# Designing a minibinder for fluoroacetyl-CoA thioesterase

How can a small protein cover oily side chains without stranding the polar groups among them? This site on fluoroacetyl-CoA thioesterase from Eubacteriales mixes aromatic rings, aliphatic patches, charges and the backbone of a strand, and any polar group that gives up water needs another partner. All structures and binding effects described here are computed predictions rather than measurements.

Target sequence: MDFGIKEGIKNTMEFTVTHADTADAAGNKGINVLASPVMICWIEQTCLKAVLPLLPEGYDTVGTSFNFLHLAATPVGQKVRVEAELTEVVKGKMLTFEVKVYDEKGKICKGTHGRAVVNREQFFGNL

Starting binder: DQRVAMLFRFKGKILVFAYGTLDKKGNIDHGFIVLAGKPTPKEKEEIRKTAKKLIENLFKVIND

The predicted pose of the binder on its target:
């Protein structure tokens, strides 16, 4: 199926770090900065929302690869901006995003994120 | 060999990093890491089964 997804699609989202988003809250006691897994979830949301409106009902994307450097610590209360650009589409369904993430002091993450377009029932139905 | 990874939330609370490899003979090796939350032993077994199915489904999608 051709979904009409083309390279060059962009999306930006902004998040504010709360204590629930910290490594301390995730079980790494005393580490009161944005946890890498939470930042990765924000990256996934940003990439998903860039393409989801283009998909027919019953379709979604799932993450397939994660290649980032988390370059700086961000304390509770700071704003974080996630910028995603779709840079490669293979077979109309394999998507590669370039990702950059910033806090109030500068770039805190760079890398790439892969997603695949899936039929939700076909992909998750055997769970 | 091909390698994939997927993040998912188990029952909305436990954050899981699932990973796998597919060799040239078609054998799949898989595993998971809990990144947040504290699963019970029963939940760990459910997570293992879920991660296995997700990784298998990922390889089907990328090789289709």
């Amino acid at each position: 199926m051709d979904f009409g997804i083309k390279e060059g699609i962009k999306n930006t989202m902004e998040f504010t770090v709360t204590h629930a988003d910290t490594a301390d809250a995730a079980g790494n006691k005393g580490i009161n900065v944005l946890a890498s897994p939470v930042m990765i979830c924000w990256i996934e949301q940003t990439c998903l929302k860039a393409v989801l409106p283009l998909l027919p009902e019953g379709y979604d994307t799932v993450g397939t690869s994660f290649n980032f450097l988390h370059l700086a610590a961000t304390p509770v209360g700071q704003k974080v901006r996630v910028e995603a650009e779709l840079t490669e589409v293979v077979k109309g369904k394999m998507l590669t995003f370039e990702v950059k993430v910033y806090d109030e002091k500068g770039k805190i993450c760079k890398g790439t994120h892969g997603r695949a377009v899936v039929n939700r029932e076909q992909f998750f139905g055997n769970l | 060999d091909q390698r994939v990874a997927m993040l998912f939330r188990f029952k909305g609370k436990i954050l899981v990093f699932a990973y796998g490899t597919l060799d040239k003979k078609g054998n799949i090796d898989h595993g998971f890491i809990v990144l947040a939350g504290k699963p019970t032993p029963k939940e760990k077994e459910e997570i293992r089964k879920t991660a296995k199915k997700l990784i298998e489904n990922l390889f089907k999608v990328i090789n289709d």

At the start, the binder's first strand makes a backbone hydrogen bond with target Thr64, and its sheet reaches target Pro37, Ile40, Cys41 and Phe66. Its helix lies against target Phe123, Phe124 and Leu127, and its tail meets target Lys93. Every mutation is in the binder, and each trial is compared with the baseline, the best design so far.

## The helix and the first strand

Problem 1. What happens with His30→Phe in the third strand and Thr50→Ile in the helix?

Solution. The pair comes out ahead in the prediction and becomes the baseline. Position 30 has no stable target contact either way, and Ile50 only grazes target Leu127, against which threonine packs. The contacts do not explain the gain, and neither mutation is tested alone.

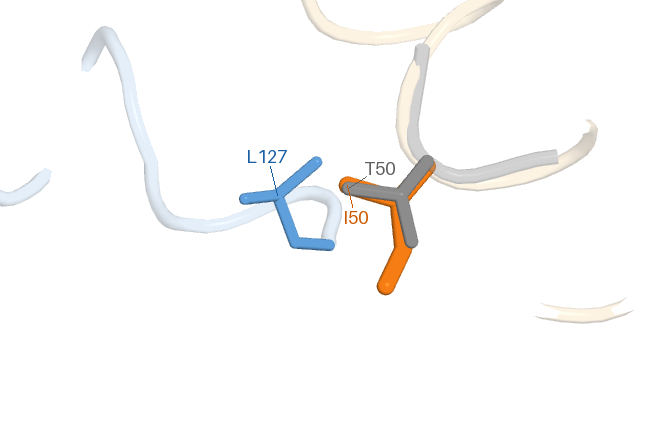
Thr50→Ile beside target Leu127, with the old side chain gray, the new one orange and the target blue. Throughout, dashed lines are the polar contacts of just the one model drawn; the description keeps to bonds found in a majority of the models.

Problem 2. How do Val4→Ser and Met6→Leu, both in the first strand, fare?

Solution. The variant underperforms in silico. Ser4 adds a hydrogen bond to the backbone of target Thr64, and binder Ile50 settles against target Leu127. However, Met6 spans target Val62, Phe123 and Phe124, whereas leucine keeps only Phe123. The shorter, branched side chain probably lacks the reach.

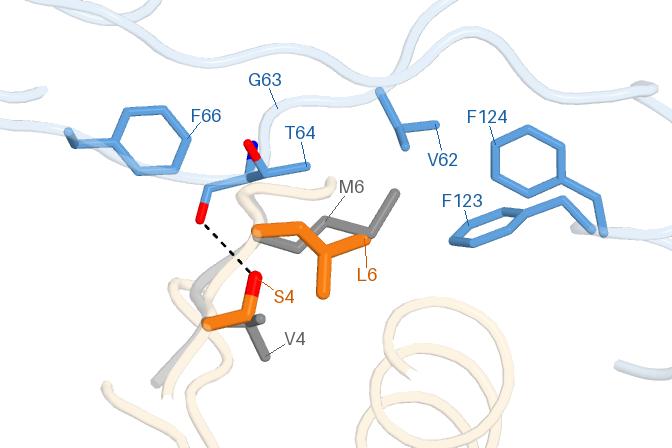
Met6→Leu and Val4→Ser near target Val62, Thr64, Phe123 and Phe124.

Problem 3. What follows from Lys44→Leu and Ile50→Val in the helix?

Solution. The calculation disfavors them. Position 44 makes no lasting target contact, and valine brushes target Leu127 just as isoleucine does, so the interface offers no clear explanation.

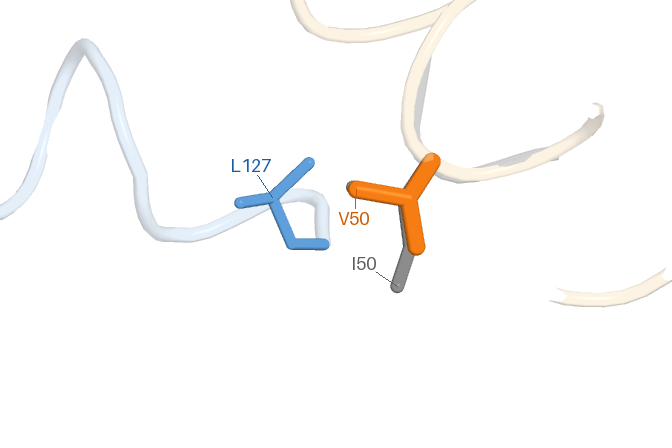
Ile50→Val beside target Leu127.

Problem 4. Does it help to combine Leu7→Phe in the first strand with Ile62→Leu in the helix?

Solution. This trial comes out behind in the prediction. Leu7 rests against target Ile40, Glu44 and Phe66, while phenylalanine misses Glu44. Binder position 62 keeps its contact with target Met94. A flat ring may fit position 7 less well, though the helix mutation could also contribute.

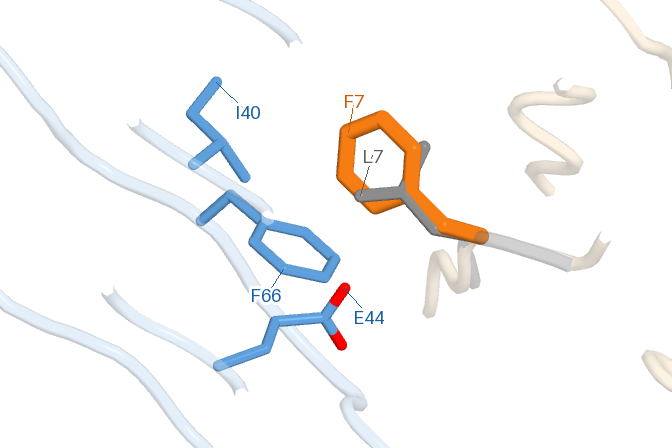
Leu7→Phe among target Ile40, Glu44 and Phe66.

Problem 5. What if the end of the helix grows bulkier through Val61→Ile and Ile62→Phe?

Solution. The design is disfavored by the calculation. Phe62 touches target Thr64 as well as Met94. Ile61 still meets target Val118 and Phe123, but the hydrogen bond from its backbone to target Lys93 is gone. The extra bulk may nudge the helix end out of place.

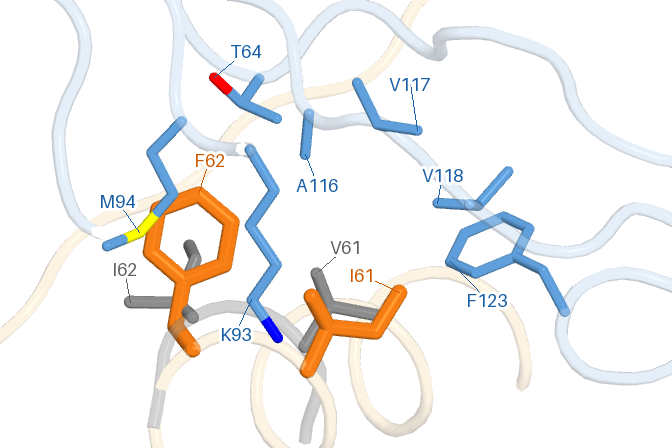
Val61→Ile and Ile62→Phe near target Thr64, Lys93, Met94, Val118 and Phe123.

## The tail, the sheet and the helix's polar contacts

Problem 6. What is the effect of Leu35→Met in the third strand with Asp64→Glu in the tail?

Solution. The variant outperforms the baseline in silico and replaces it. Position 35 still lies on target Pro37, and the longer acid preserves the salt bridge to target Lys93. Binder Leu15 gains contact with target Pro37, while binder Leu7 loses target Phe66. The sheet seems to settle differently, but the source of the gain is unclear.

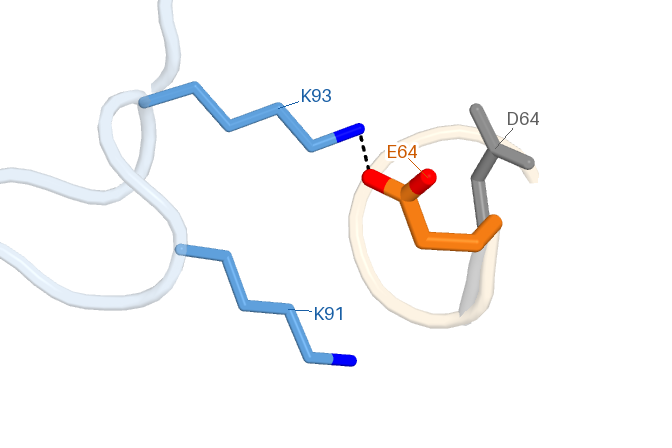
Asp64→Glu beside target Lys91 and Lys93.

Problem 7. How does the binder respond to Leu15→Val in the second strand, plus Asn57→Met and Ile62→Val in the helix?

Solution. It falls far behind in the prediction. Leu15 covers target Pro37 and Cys41, whereas valine scarcely reaches Pro37. Met57 stays against target Phe123 but lacks asparagine's hydrogen bonds to that residue's backbone and to target Asn126. Position 62 retains target Met94, while binder Met6 and Leu54 lose target Phe124. Both packing and polar losses plausibly count.

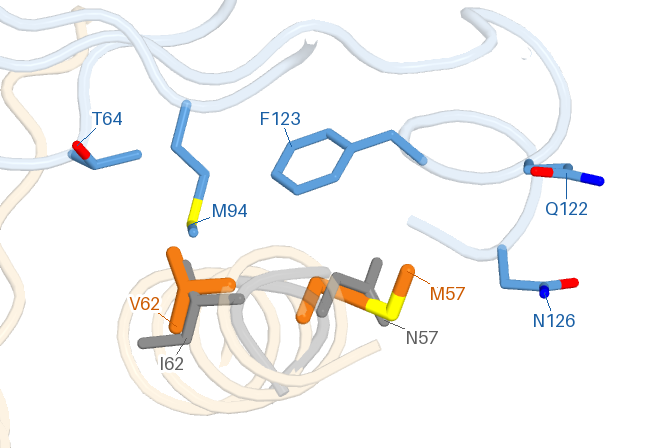
Asn57→Met and Ile62→Val near target Met94, Phe123 and Asn126.

Problem 8. Where do Ala5→Asn in the first strand and Ile50→Phe in the helix leave the design?

Solution. It underperforms in silico. Asn5 keeps the backbone bond to target Thr64 and trades alanine's packing against target Phe66 for hydrogen bonds to the backbone of Ser65 and Phe66. Phe50 presses on target Leu127, and binder Leu7 and Leu58 gain contacts too. Yet binder Met6 loses target Val62, Phe123 and Phe124, which may outweigh everything added.

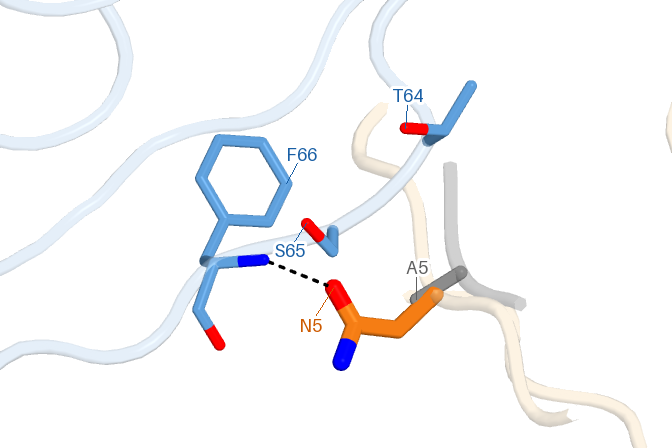
Ala5→Asn alongside target Thr64, Ser65 and Phe66.

Problem 9. What comes of Asn57→Arg in the helix and Glu64→Met in the tail?

Solution. The prediction is about level, so the baseline stays. Arg57 hydrogen-bonds to the backbone of target Phe123, Gly125 and Asn126, and binder Leu7 gains packing. Uncharged Met64 gives up the salt bridge to target Lys93, and binder Met6 loses target Val62 and Phe124. Gains and losses may cancel.

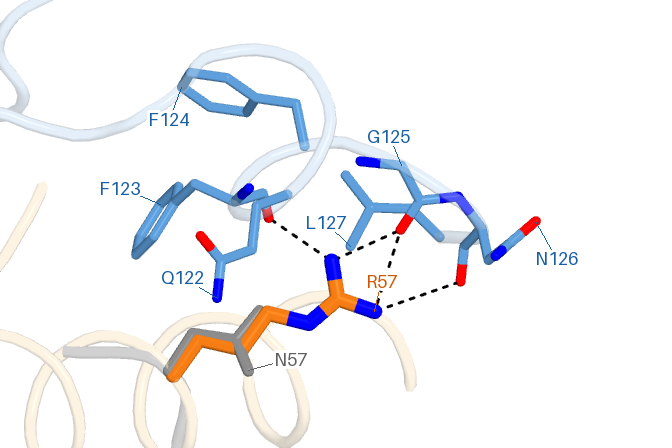
Asn57→Arg near target Phe123, Gly125 and Asn126.

## Across the binder's sheet

Problem 10. How do Val4→Asp in the first strand and Met35→Phe in the third compare with the baseline?

Solution. They are strongly disfavored by the calculation. Position 4 still skims target Thr64, and position 35 still meets target Pro37, so the contacts leave the drop unexplained. Aspartate's poor fit to strand geometry and the ring's bulk are both possible causes.

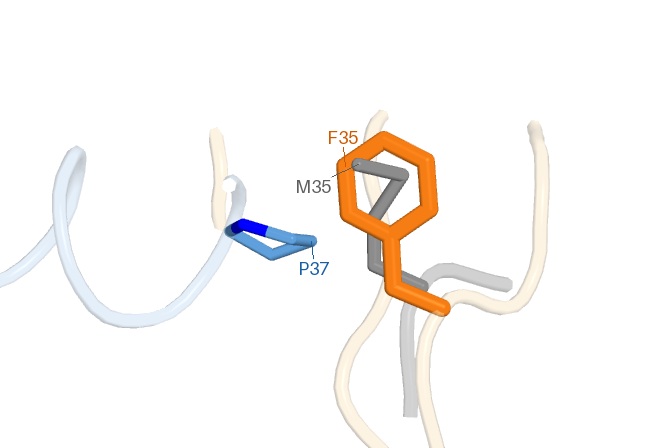
Met35→Phe beside target Pro37.

Problem 11. What happens when Met6→Ile in the first strand accompanies Ile50→Trp in the helix?

Solution. The pair underperforms by a wide margin in silico. Trp50 makes fuller contact with target Leu127, but Ile6 holds only target Phe123, losing Val62 and Phe124. This echoes leucine at position 6 and suggests that a long, flexible chain matters there, although tryptophan may carry its own cost.

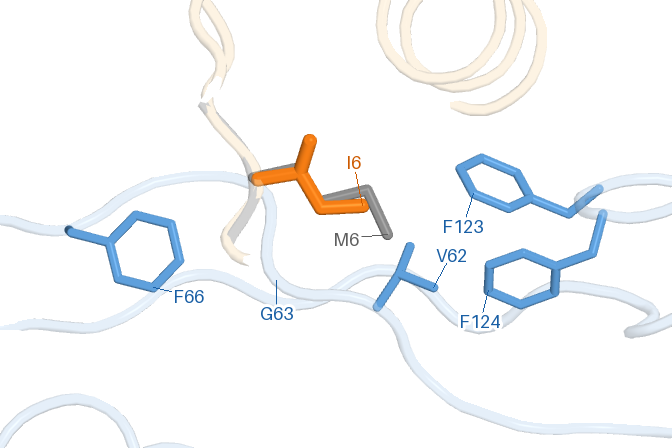
Met6→Ile near target Val62, Phe123 and Phe124.

Problem 12. What results from Ile33→Arg and Met35→Leu in the third strand, with Glu64→Asp in the tail?

Solution. The calculation favors this trial, and all three mutations enter the baseline. Leu35 and Asp64 keep the contacts with target Pro37 and Lys93, and binder Leu7 gains packing against target Ile40 and Phe66. Two of the mutations simply undo trial 6, so the design differs from the trial 1 baseline only by Arg33, which earns the credit for the advance over that design. Position 33 has no persistent target contact, so the benefit is presumably indirect, perhaps from a more polar binder surface.

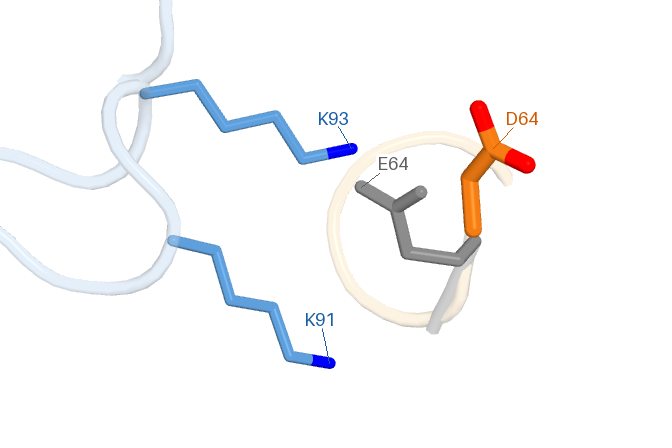
Glu64→Asp beside target Lys91 and Lys93.

Problem 13. How do Ala5→Ser in the first strand and Asn57→Phe in the helix perform?

Solution. They come out far behind in the prediction. Serine preserves alanine's contacts with target Thr64 and Phe66. Phe57 lies against target Phe123 but cannot supply the hydrogen bonds to it and to Asn126. Binder Leu54 also loses target Phe124, and the tail's salt bridge breaks. As in trial 7, a nonpolar position 57 is a likely but unproven cause.

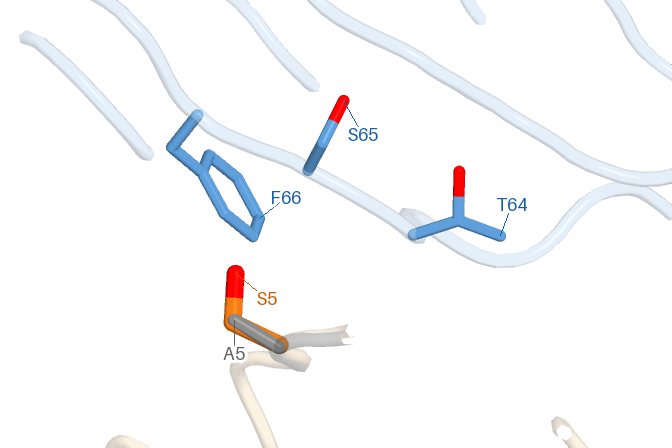
Ala5→Ser alongside target Thr64, Ser65 and Phe66.

Problem 14. Do Phe30→His in the third strand and Lys44→Leu in the helix make a difference?

Solution. The variant underperforms in silico. Neither position engages the target steadily, before or after, so contacts give no reason. Lys44→Leu also appears in trial 3 and may be the shared liability, which leaves the value of Phe30 unresolved.

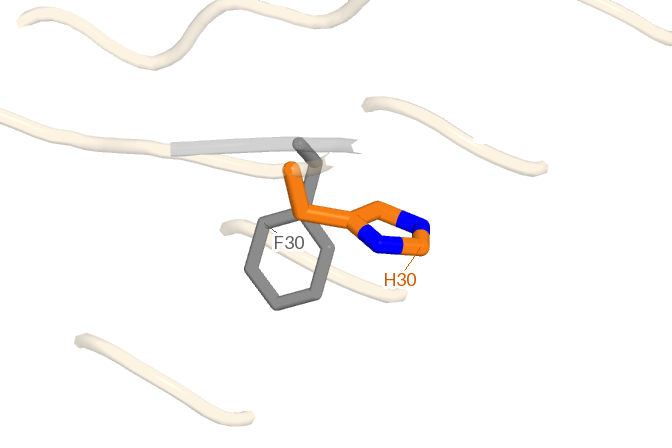
Phe30→His, with no target residue close enough to draw.

## Around the target's phenylalanines and the rim

Problem 15. What do Met6→Trp in the first strand and Lys53→Val in the helix do?

Solution. The calculation heavily disfavors them. Trp6 reaches target Val62 and Phe124 but misses Phe123. Val53 touches target Asn126 and Leu127 without lysine's hydrogen bond to the Asn126 backbone. Binder Leu7 and Leu54 lose target Phe66 and Phe124, respectively. The rigid indole may disturb its neighbors, and valine is also a poor helix former.

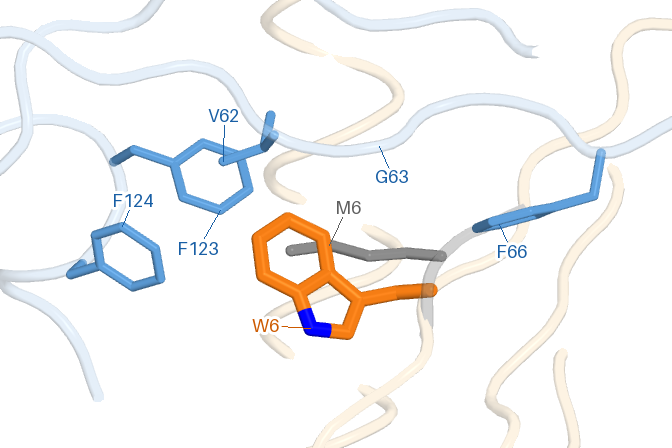
Met6→Trp near target Val62, Phe66, Phe123 and Phe124.

Problem 16. What is the outcome of Val4→Ile in the first strand with Leu54→Asp in the helix?

Solution. The design lands far behind in the prediction. It cannot be placed reliably on the target, so its contacts are unknown. In the baseline, Val4 only brushes target Thr64, whereas Leu54 nestles among target Phe123, Phe124 and Leu127. Putting a charge into that oily cluster is the likelier cause.

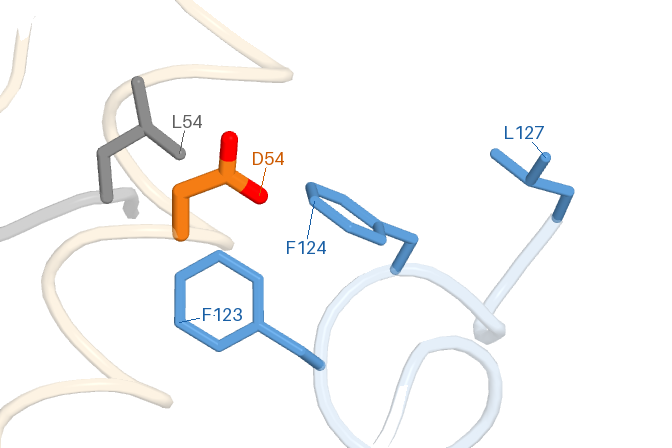
Leu54→Asp with target Phe123, Phe124 and Leu127.

Problem 17. And what of Val4→Gln in the first strand with Leu58→His in the helix?

Solution. This pair underperforms severely in silico, and its bound arrangement is also uncertain. Baseline Leu58 rests on target Phe123, where a polar imidazole may be costly to bury. Still, every trial that replaces binder Val4 falls behind, so a role for it in supporting the strand remains possible.

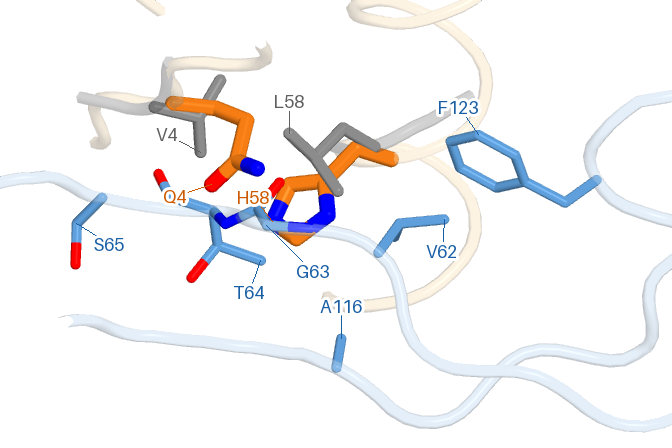
Leu58→His and Val4→Gln, laid onto the baseline's pose, near target Thr64 and Phe123.

Problem 18. How do Arg33→Ser and Ala36→Asn in the third strand fare?

Solution. They roughly tie with the baseline in the calculation and are not kept. Asn36 packs against target Ala26, which alanine hardly reaches, while binder Leu15 loses target Pro37. Ser33, like arginine, has no stable target partner. Either another polar residue serves at position 33, or Asn36 offsets the loss of arginine.

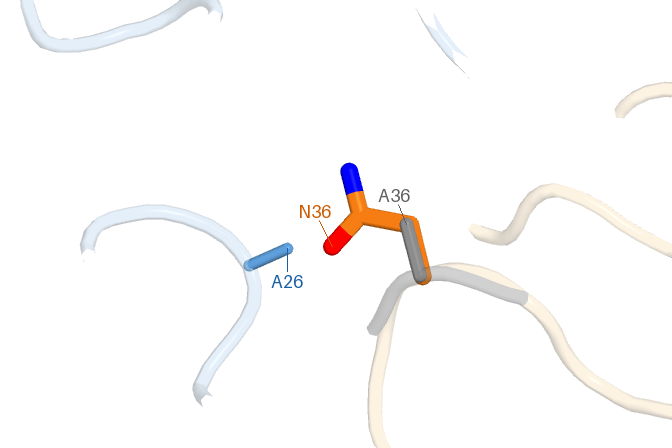
Ala36→Asn beside target Ala26.

Problem 19. What follows from Met6→Tyr and Arg9→Val in the first strand, with Phe17→Tyr in the second?

Solution. The combination is strongly disfavored by the calculation. Tyr6 keeps target Val62 but loses Phe123 and Phe124, and binder Leu54 loses Phe124 too. Val9 drops arginine's faint contact with target Cys41, while position 17 stays on target Phe66. Disrupted packing around position 6 is a plausible cause, though it is not isolated.

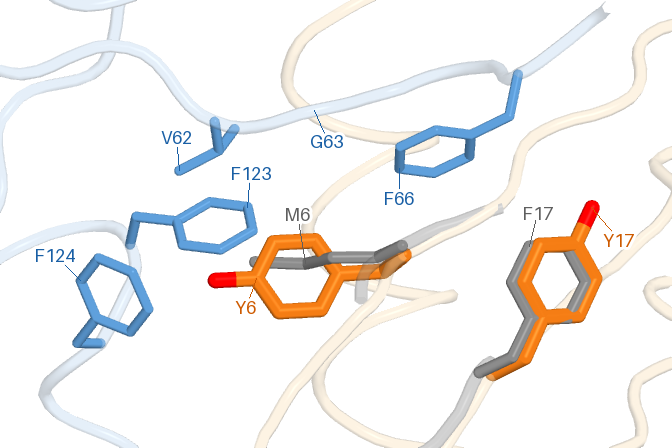
Met6→Tyr and Phe17→Tyr near target Val62, Phe66, Phe123 and Phe124.

## The whole interface

The best design is that of trial 12, which differs from the start by His30→Phe, Ile33→Arg and Thr50→Ile. It comes out far ahead of the start in the prediction, with a confidently modelled interface.

Final binder: DQRVAMLFRFKGKILVFAYGTLDKKGNIDFGFRVLAGKPTPKEKEEIRKIAKKLIENLFKVIND

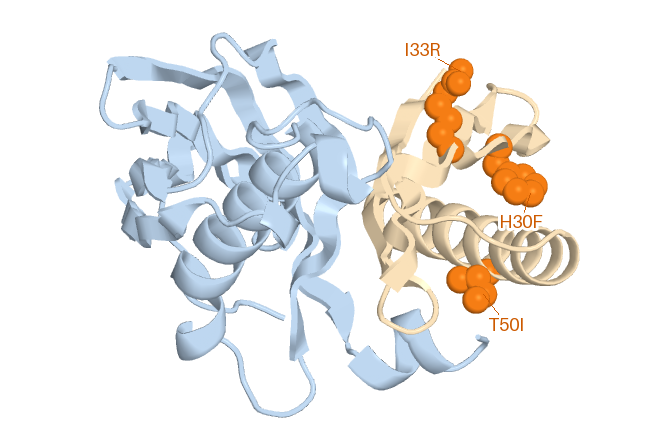
The final complex, with the target pale blue, the binder pale orange and side chains that differ from the start as orange spheres.

The predictions favor a closely fitted hydrophobic center: flexible methionine at binder position 6 to span target Val62, Phe123 and Phe124, with leucines at 54 and 58 alongside. In the binder's sheet, small Ala5 pairs with the backbone of target Thr64, while Leu7, Leu15, Phe17 and Leu35 cover target Pro37, Ile40, Cys41 and Phe66. Binder Val61 and Ile62 supply compact aliphatic packing against target Val118 and Met94.

At the edges, the predictions favor hydrogen-bond donors at binder positions 53 and 57, facing target Phe123 and Asn126. An acid at binder position 64 pairs with target Lys93, though its loss is tolerated alongside Arg57.

Because the mutations come in groups, individual preferences remain inferences. The calculations argue against branched or aromatic residues at position 6, polar ones at 54 and 58, nonpolar ones at 57, and extra bulk at 61 and 62. They favor preserving that center while tuning positions such as 30, 33 and 50, which touch the target little or not at all.